What helps a nanobody hold a lysine-rich helical surface

How do you grip a surface that is greasy and positively charged at once? The target is a transketolase C-terminal domain-containing protein, and the binder is a nanobody, a single antibody domain that reaches out with three loops, CDR1, CDR2 and CDR3. Nobody has made or tested any binder described here: the structures and the binding effects are all computed. Residues are numbered sequentially along each chain.

Target sequence: MRLAREKTPVITTEETPFEIGKAQIFFESKNPETTIIVTGALVYKALLVAKKLEEEEGIGLIVVNLSTIKPLDKETILSAVKRAPKVVTVEEHQVFGGMGSAVAEMLAENFPAPQEFVGVKDKFGQSGTPDELLEHYGLGVAHIKEAVKKVLSR

Starting binder sequence: DVQLVESGGGLVQPGGSLRLSCAYSGSIDNILALDWYRQAPGKERELVAGIDIIDSPYADSTNYADSVKGRFTISRDSAKNTVYLQMNSLKPEDTAVYYCNADKAEGFGLRDYWGQGTQVTVSS

Folding the sequences together gives this model.
């Protein structure tokens, strides 16, 4: 019997090469409702959330990887948000003055949409072990799922 | 390049218990989640329980289908590379082939790996 790794839904960008200054859509469900915009190592958490929410609850997402904030790839972000007009931004750093703020400003000018922010909050000056601190400040898979559900109610 | 081997299935009376095991091996770095699915004859494969390990060692997050909440428990022994499904208060409708699944980060996406399955039969 051949060992099977089939039925592996792989979302790749082979047909859309990674370009400096461009965002990439790494995942899109059939009926997307929420756009997750993510940067850094958190992209895999967003991808896992997108797969699980579709399988568990029928909630459709688009996952946009944003490799640069300046310049912001407005075209890719707007394309995704117009199709899935509830927004979650996910970043490792504090949400003030970061990727989430840049996205919120651009959307306010071009296509206003409800937005939830996942990132470091309320811990000005706080430091600690990276992974434990990330979980305490709401960067885990469970926190991203909760942000998606929250934005859907708005 | 990820191998999943399920064990612990069998025949059990209604109200009984079983514990399934799934040993995972091979290229197991970057496994993000481990799940149990089941498929009854003539039905689609459905999620039973899952454990997200991407936030390990700080947090593992579990989830369950409504039909098994309170009766089934998923757990993991990371030292043994094994995930378990404790099934209590078994019902005839739990009869199915149970499959272990791993979601692994590869390239710019996720890839599923599946075991061969183990049969659970709940019958008098």
């Amino acid at each position: 019997m051949r060992l099977a790794r089939e039925k592996t839904p792989v979302i790749t960008t082979e047909e859309t090469p990674f370009e400096i200054g461009k965002a990439q859509i790494f995942f899109e469900s059939k009926n997307p409702e929420t756009t997750i915009i993510v940067t850094g190592a958190l992209v895999y958490k967003a991808l896992l959330v997108a797969k699980k929410l579709e399988e568990e609850e029928g909630i459709g997402l688009i996952v946009v990887n944003l490799s640069t904030i300046k310049p912001l790839d407005k075209e890719t972000i707007l394309s995704a948000v117009k199709r899935a007009p509830k927004v979650v931004t996910v970043e490792e750093h504090q949400v003030f003055g970061g990727m989430g703020s840049a996205v919120a400003e651009m959307l306010a000018e071009n296509f206003p949409a409800p937005q939830e922010f996942v990132g470091v909050k309320d811990k000005f000056g706080q430091s600690g072990t990276p992974d434990e601190l990330l979980e305490h400040y709401g960067l885990g898979v469970a926190h991203i799922k909760e942000a998606v559900k929250k934005v859907l109610s708005r | 390049d990820v191998q999943l081997v399920e064990s612990g299935g069998g025949l059990v009376q209604p109200g009984g218990s079983l514990r399934l095991s799934c040993a995972y091996s091979g290229s197991i770095d970057n496994i993000l989640a481990l799940d149990w699915y089941r498929q009854a004859p003539g039905k689609e494969r459905e999620l039973v329980a899952g454990i997200d390990i991407i936030d390990s060692p700080y947090a593992d997050s579990t989830n369950y289908a409504d039909s098994v909440k309170g009766r089934f428990t998923i757990s993991r022994d990371s030292a043994k590379n094994t995930v378990y499904l404790q099934m209590n208060s078994l019902k005839p409708e739990d009869t199915a082939v149970y499959y272990c699944n791993a979601d692994k980060a590869e390239g710019f996406g996720l890839r599923d790996y599946w075991g061969q399955g183990t049969q659970v039969t709940v019958s008098s």

Look at the target's side first. Its helices offer lysines K45, K51, K52 and K145, and among them sit Y44, L47, L48 and V141, which prefer oily or aromatic company. Nearby, a strand presents F26. A binder needs negative charge for the lysines and well-fitted bulk for the rest, and each residue must do its job without spoiling its neighbor's. The starting binder is our first baseline. In each round, ask what the old side chain was doing before you guess.

1. Does D55L with F108W make this binder stickier to the target? No, it is predicted to be far less sticky, so the baseline stays. In CDR2, the binder's D55 forms a salt bridge with the target's K45 and a hydrogen bond to the backbone of V141. In CDR3, F108 packs against F26. The model gives no trustworthy placement for either new side chain. Leucine has no charge to offer K45, which probably hurts, but the round cannot separate that from the larger tryptophan.

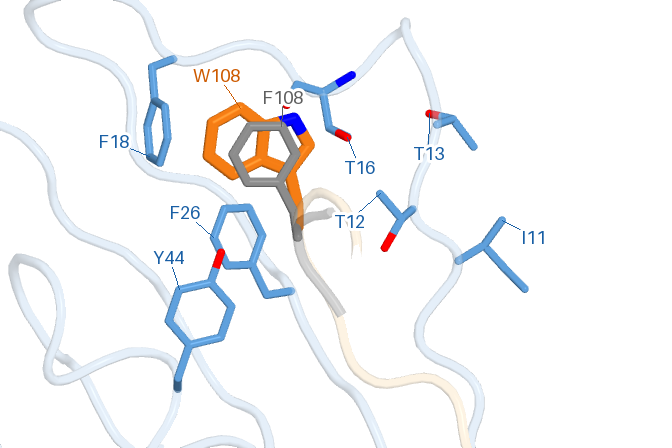
F108W on the binder, with the old side chain gray, the new one orange, and target residues I11, T12, T13, T16, F18, F26 and Y44 blue. Throughout, dashed lines are the polar contacts of just the one model drawn; only those that persist from model to model count as bonds in the text.

2. I would be grateful to learn whether the A33W, G109W variant is expected to keep, gain or lose binding to the target. It is likely to lose a great deal, and the baseline is kept. A33, in CDR1, is a small residue resting on the target's L48, while G109, in CDR3, only grazes Y44 and L47. Two tryptophans add much bulk, and the predicted pose is no longer reliable. A plausible reading is that the space beside L48 suits a small side chain, though G109W may share the blame.

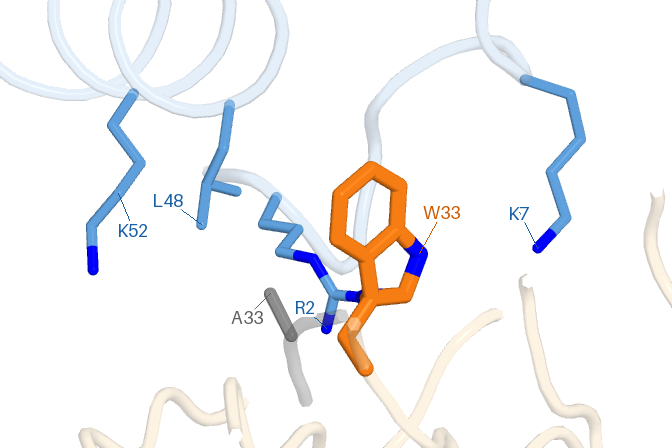
A33W on the binder, near target residues R2, K7, L48 and K52.

3. Could D55Q with Y113F weaken the interaction with the target? Yes, it likely weakens it, and the baseline stands. Glutamine is close to aspartate in character but carries no charge, and in the shifted model it has no lasting contact with the target. The salt bridge to K45 is gone, and so are the binder's Y37 hydrogen bond to E55 and its I54 packing on Y44. New packing by Y58 on Y137 and L139 does not appear to compensate. Y113, in CDR3, has no steady contact before or after, so the lost charge at 55 is the likelier cause.

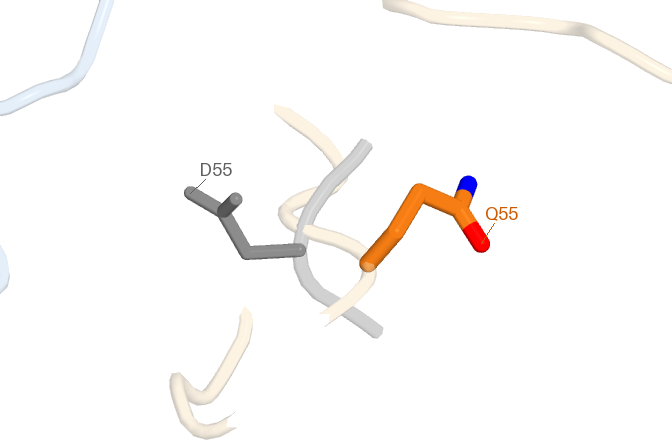
D55Q on the binder, with the old binder laid onto the new pose; no target residue is close enough to be drawn.

4. Weaker or stronger: the binder with A33I and D103G? Weaker, and by a wide margin in the prediction; neither change is kept. D103, in CDR3, packs on the target's K51 and pairs with its charge, and glycine has no side chain to do either. At A33, isoleucine is smaller than tryptophan but still much larger than alanine. Either change could be at fault, and with no confident model of the variant, the contacts cannot say which.

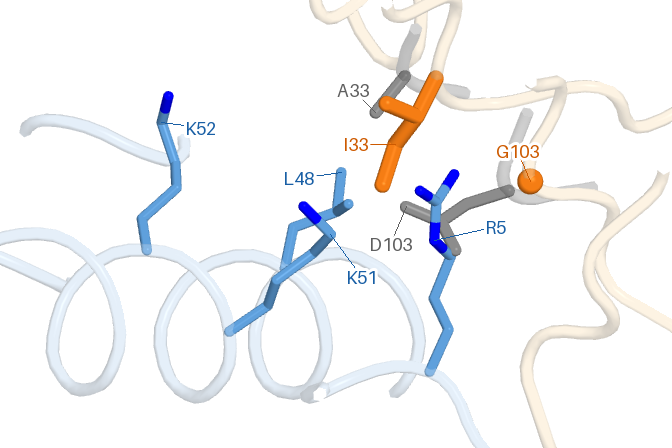
A33I and D103G on the binder, near target residues R5, L48, K51 and K52.

5. Would ordering D35E with F108Y give me a better binder than I have now? No, an equivalent binder is expected, so the baseline remains. D35, in CDR1, forms a salt bridge with the target's K52. Glutamate keeps the negative charge and reaches both K51 and K52, but it also comes close to E55, which is negative too. Tyrosine at 108 still packs on F26 and adds E14. Meanwhile the binder's D52 loses its salt bridge with K145. Gains and losses may simply cancel.

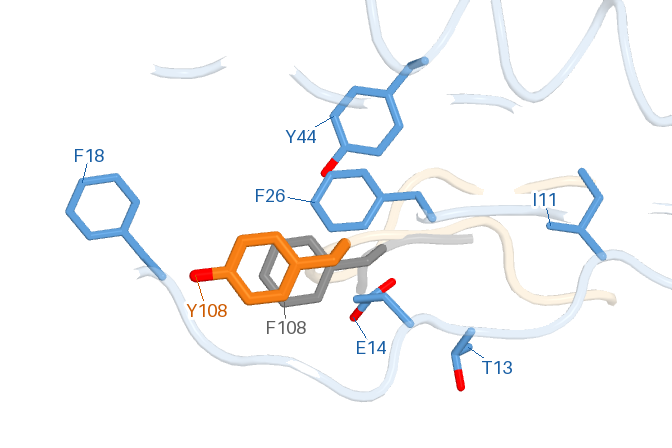
F108Y on the binder, near target residues I11, T13, E14, F18, F26 and Y44.

6. What consequence does D52Y with D112N have for the binding of the binder to the target? Binding becomes stronger, the model predicts, and both changes enter the baseline. Does that surprise you? D52, in CDR2, had salt bridges with K52 and K145, and D112, in CDR3, had one with K51; all three are given up. In return, Y52 packs on K52 and V141, the pose shifts, and D103 now also reaches L48. Perhaps a broad aromatic ring is worth more here than another negative charge, but the two changes came together.

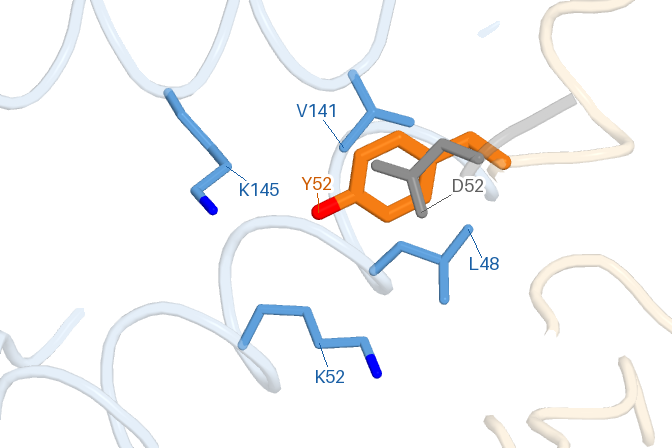
D52Y on the binder, near target residues L48, K52, V141 and K145.

7. Does I54W with D103A make this binder stickier to the target? No, far less sticky by prediction, and the baseline is unchanged. I54, in CDR2, packs on the target's Y44 and K45. D103 now pairs with both K51 and K52 while touching L48. Alanine cannot carry that charge, which is a likely part of the loss, and D103G suffered a similar fate in round 4. The much larger tryptophan may matter as well; the variant has no dependable pose to settle it.

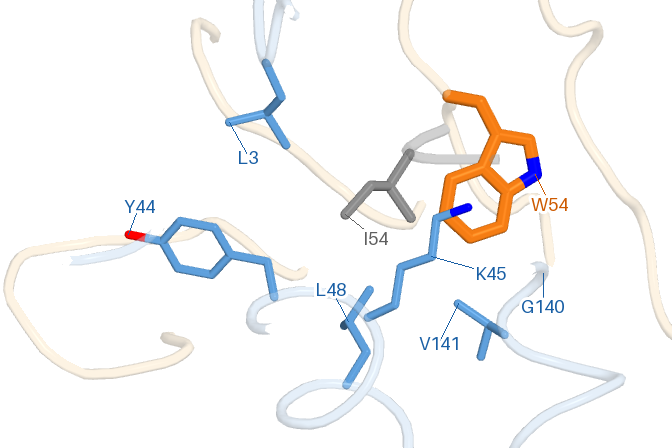
I54W on the binder, laid onto the earlier design's pose, near target residues L3, Y44, K45, L48, G140 and V141.

8. I would be grateful to learn whether the D35W, G107Y variant is expected to keep, gain or lose binding to the target. It is likely to lose most of it, and the baseline holds. Recall that D35E kept a negative charge and cost little. Tryptophan has none, so the salt bridge with K52 cannot form, and that is the simplest suspicion. G107, in CDR3, meets the target through its backbone, with a hydrogen bond to Y44. Whether tyrosine there disturbs that bond is unknown, since the model offers no reliable pose.

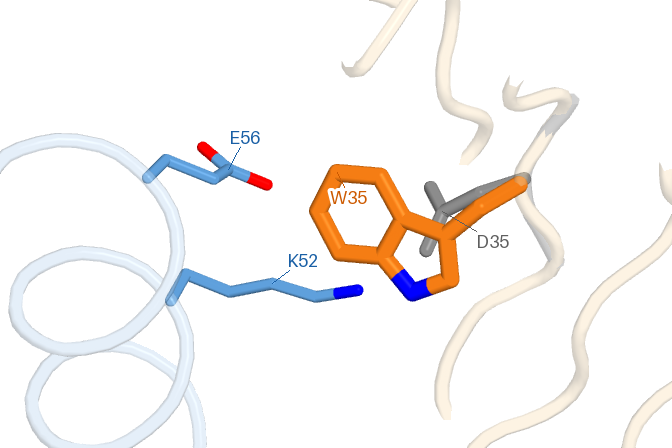
D35W on the binder, laid onto the earlier design's pose, near target residues K52 and E56.

9. Could D55E with G107A weaken the interaction with the target? Yes, it likely weakens it severely, and the baseline survives. Both swaps look gentle on paper: one keeps the charge, the other adds a single methyl group. Yet D55 does several jobs at once, pairing with K45, bonding to the backbone of V141, and packing on G140 and V141. Glutamate is longer, and may not fit where aspartate does. The contacts do not reveal how much G107A contributes.

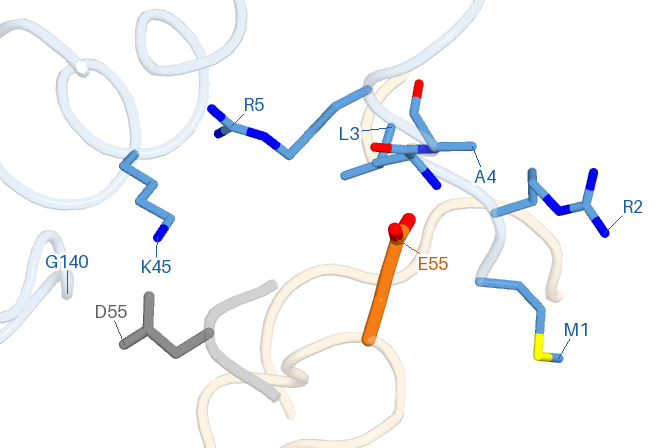
D55E on the binder, laid onto the earlier design's pose, near target residues M1, R2, L3, A4, R5, K45 and G140.

10. Weaker or stronger: the binder with G109Y and L110Y? Weaker, again by a large predicted margin, so nothing is carried forward. L110, in CDR3, is an oily residue packed on the target's L47, L48 and K51, while its neighbor G109 hardly meets Y44 and L47. Tyrosine is bulkier and more polar than leucine, and may suit that spot poorly. With both positions altered and no trustworthy pose, this remains a suspicion.

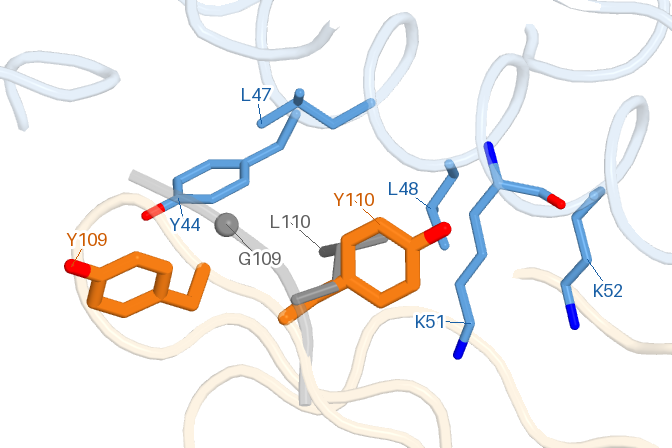
L110Y and G109Y on the binder, laid onto the earlier design's pose, near target residues Y44, L47, L48, K51 and K52.

11. Would ordering A105G with F108Y give me a better binder than I have now? Yes, a better binder is predicted, and both changes join the baseline. The contacts at the two positions actually shrink: G105 now only brushes the target's Y44, and Y108 keeps F26 but gives up I11 and T16. Elsewhere, as the pose shifts, the binder's A33 and Y52 both gain packing on L48, while L32 loses it. That resettling may be the benefit. F108Y brought no clear gain beside D35E, so it should not take the credit alone.

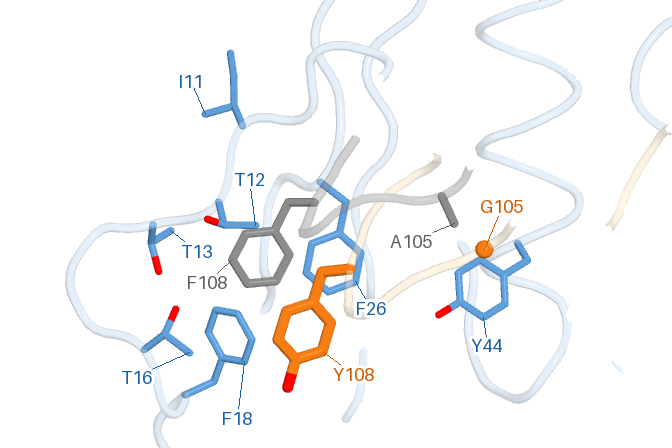
F108Y and A105G on the binder, near target residues I11, T12, T13, T16, F18, F26 and Y44.

12. What consequence does N30M with R111L have for the binding of the binder to the target? None to speak of; predicted binding is about the same, and the baseline is retained. In CDR1, N30 scarcely meets Y44, whereas methionine packs on it. In CDR3, R111 has no steady contact, and leucine only skims K7 and T8. Added oily contact at the edge does not seem to count for much here.

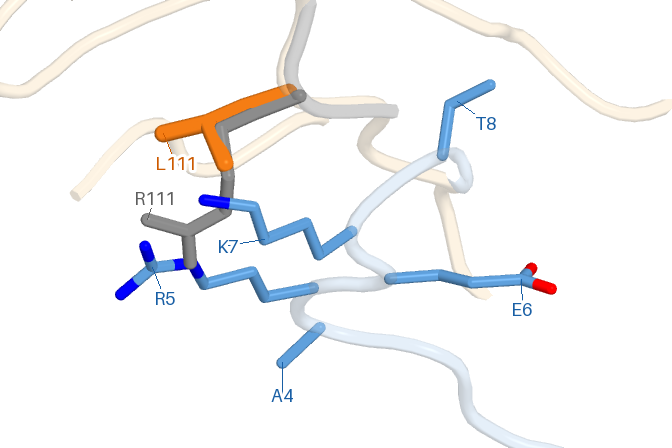
R111L on the binder, near target residues A4, R5, E6, K7 and T8.

13. Does D55E with N112G make this binder stickier to the target? No, it is predicted to be far less sticky, and the baseline stays put. N112 has only a faint contact with the target's K51, so there is little there to lose. D55 still holds K45 and the backbone of V141, and this is the second poor result for glutamate in its place, with a different partner each time. The extra length is again the likelier problem, though N112G is not cleared.

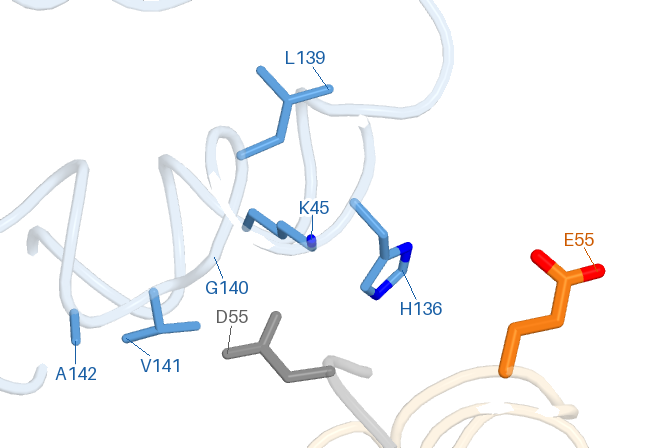
D55E on the binder, laid onto the earlier design's pose, near target residues K45, H136, L139, G140, V141 and A142.

14. I would be grateful to learn whether the G107V, Y108D variant is expected to keep, gain or lose binding to the target. It is likely to lose it heavily, so the baseline is untouched. Y108 packs on the target's F26; aspartate, small and charged, finds no steady contact at all. V107 loses the backbone hydrogen bond to Y44 and merely skirts F26 and Y44. New contacts by L32 and I54 with L48 do not rescue the design. A charge makes a poor replacement for an aromatic ring beside F26, which probably explains part of the loss.

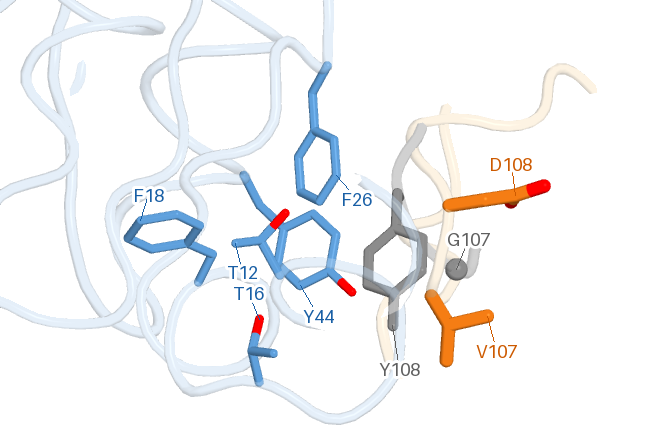
Y108D and G107V on the binder, near target residues T12, T16, F18, F26 and Y44.

15. Could Y52F with D55H weaken the interaction with the target? Yes, it likely weakens it greatly, and the baseline carries on. Y52 packs on L48, K52 and V141 and has a hydrogen bond to K145, which phenylalanine, lacking the hydroxyl, cannot make. Histidine at 55 does not supply aspartate's dependable negative charge for K45. Two useful features are removed at once, and the model has no confident pose from which to divide the damage.

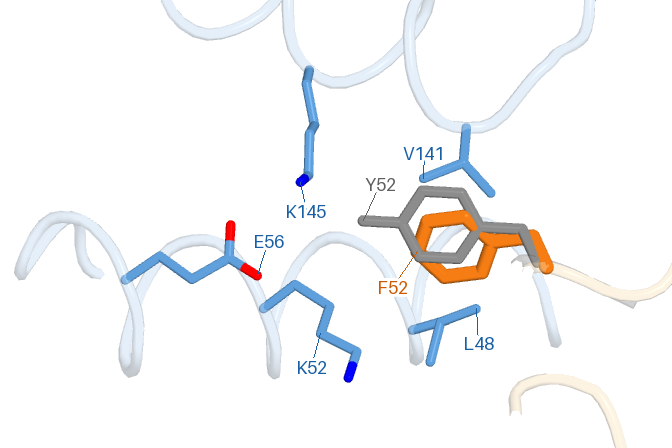
Y52F on the binder, laid onto the earlier design's pose, near target residues L48, K52, E56, V141 and K145.

16. Weaker or stronger: the binder with G107D and G109R? Stronger, according to the prediction, and both changes are adopted. Three other residues at 107 came with heavy losses, so why not this one? D107 keeps the backbone hydrogen bond to the target's Y44, and after a shift in pose, Y108 adds a backbone hydrogen bond to Y44 as well. R109 touches Y44 and L47 as lightly as glycine did. The extra bond may help, but the contacts do not fully explain the gain or divide it between the two.

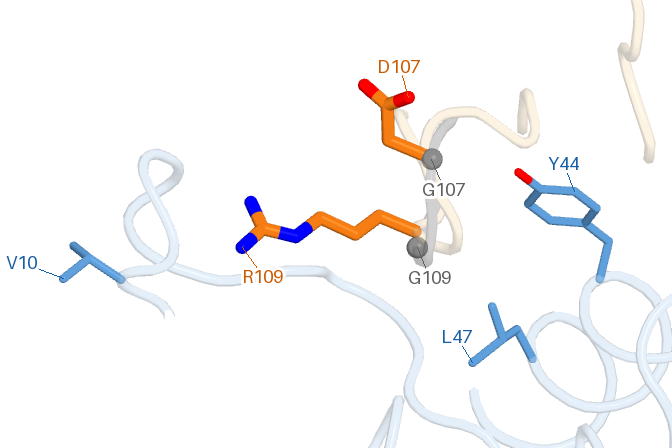
G107D and G109R on the binder, near target residues V10, Y44 and L47.

17. Would ordering Y52F with D107S give me a better binder than I have now? No, a worse binder is expected, and the baseline is left as it was. Phenylalanine still packs on L48, K52 and V141, but the hydrogen bond to K145 disappears. Serine at 107 keeps the backbone bond to Y44, and L110 even gains packing on L48. The missing hydroxyl at 52 is therefore the clearest loss, although replacing D107 may also contribute.

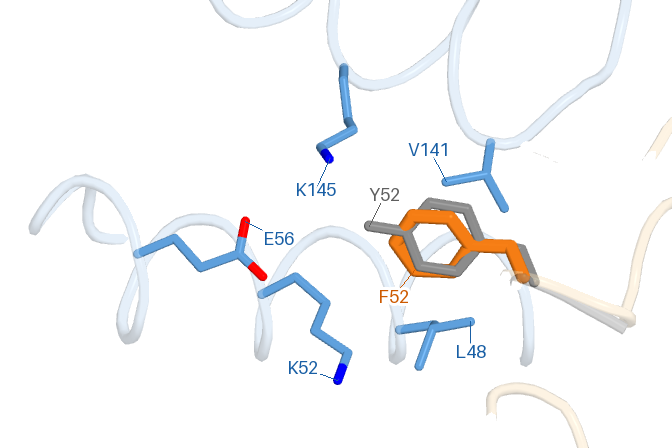
Y52F on the binder, near target residues L48, K52, E56, V141 and K145.

The best design overall is thus the one from round 16, carrying D52Y, A105G, G107D, F108Y, G109R and D112N. It is predicted to bind far better than the starting binder, with a confidently modelled interface.

Final binder sequence: DVQLVESGGGLVQPGGSLRLSCAYSGSIDNILALDWYRQAPGKERELVAGIYIIDSPYADSTNYADSVKGRFTISRDSAKNTVYLQMNSLKPEDTAVYYCNADKGEDYRLRNYWGQGTQVTVSS

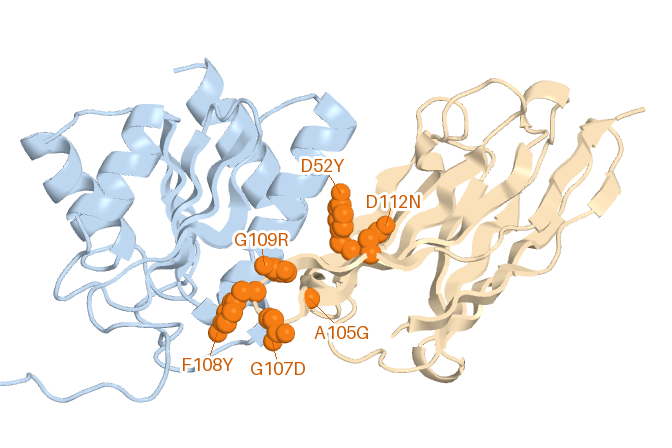
The whole final complex, with the target pale blue, the binder pale orange, and the side chains that differ from the start as orange spheres.

So what does this target want from a binder? The predictions favor a few well-placed negative charges. D55 matters most clearly: leucine, glutamine, glutamate and histidine all fared worse there, though always alongside another change. D103, facing K51 and K52, is best left alone, since glycine and alanine both accompanied large losses. At 35, a negative charge seems to be the need: glutamate was tolerated, tryptophan was not. More charge is not always better, however, because the design improved when D52 and D112 were given up together.

Between the charges, the predictions favor shape and aromatic surface. Tyrosine at 52 suits L48, K52 and V141, and its hydroxyl appears useful near K145. An aromatic residue at 108 suits F26; phenylalanine and tyrosine both serve, whereas tryptophan and aspartate came with large losses. Keep A33 small beside L48, and keep I54 and L110 oily and moderate in size, remembering that each of those two was tested only once, with a partner.

Positions 107 and 109 call for caution. Alanine, valine and tyrosine at 107, and tryptophan and tyrosine at 109, all appeared in failing pairs, while aspartate and arginine together did well. No simple rule of size covers that. What the predictions advise against is removing the charge at 55 or 103, crowding A33, or expecting extra oily contacts at the rim to improve binding by themselves.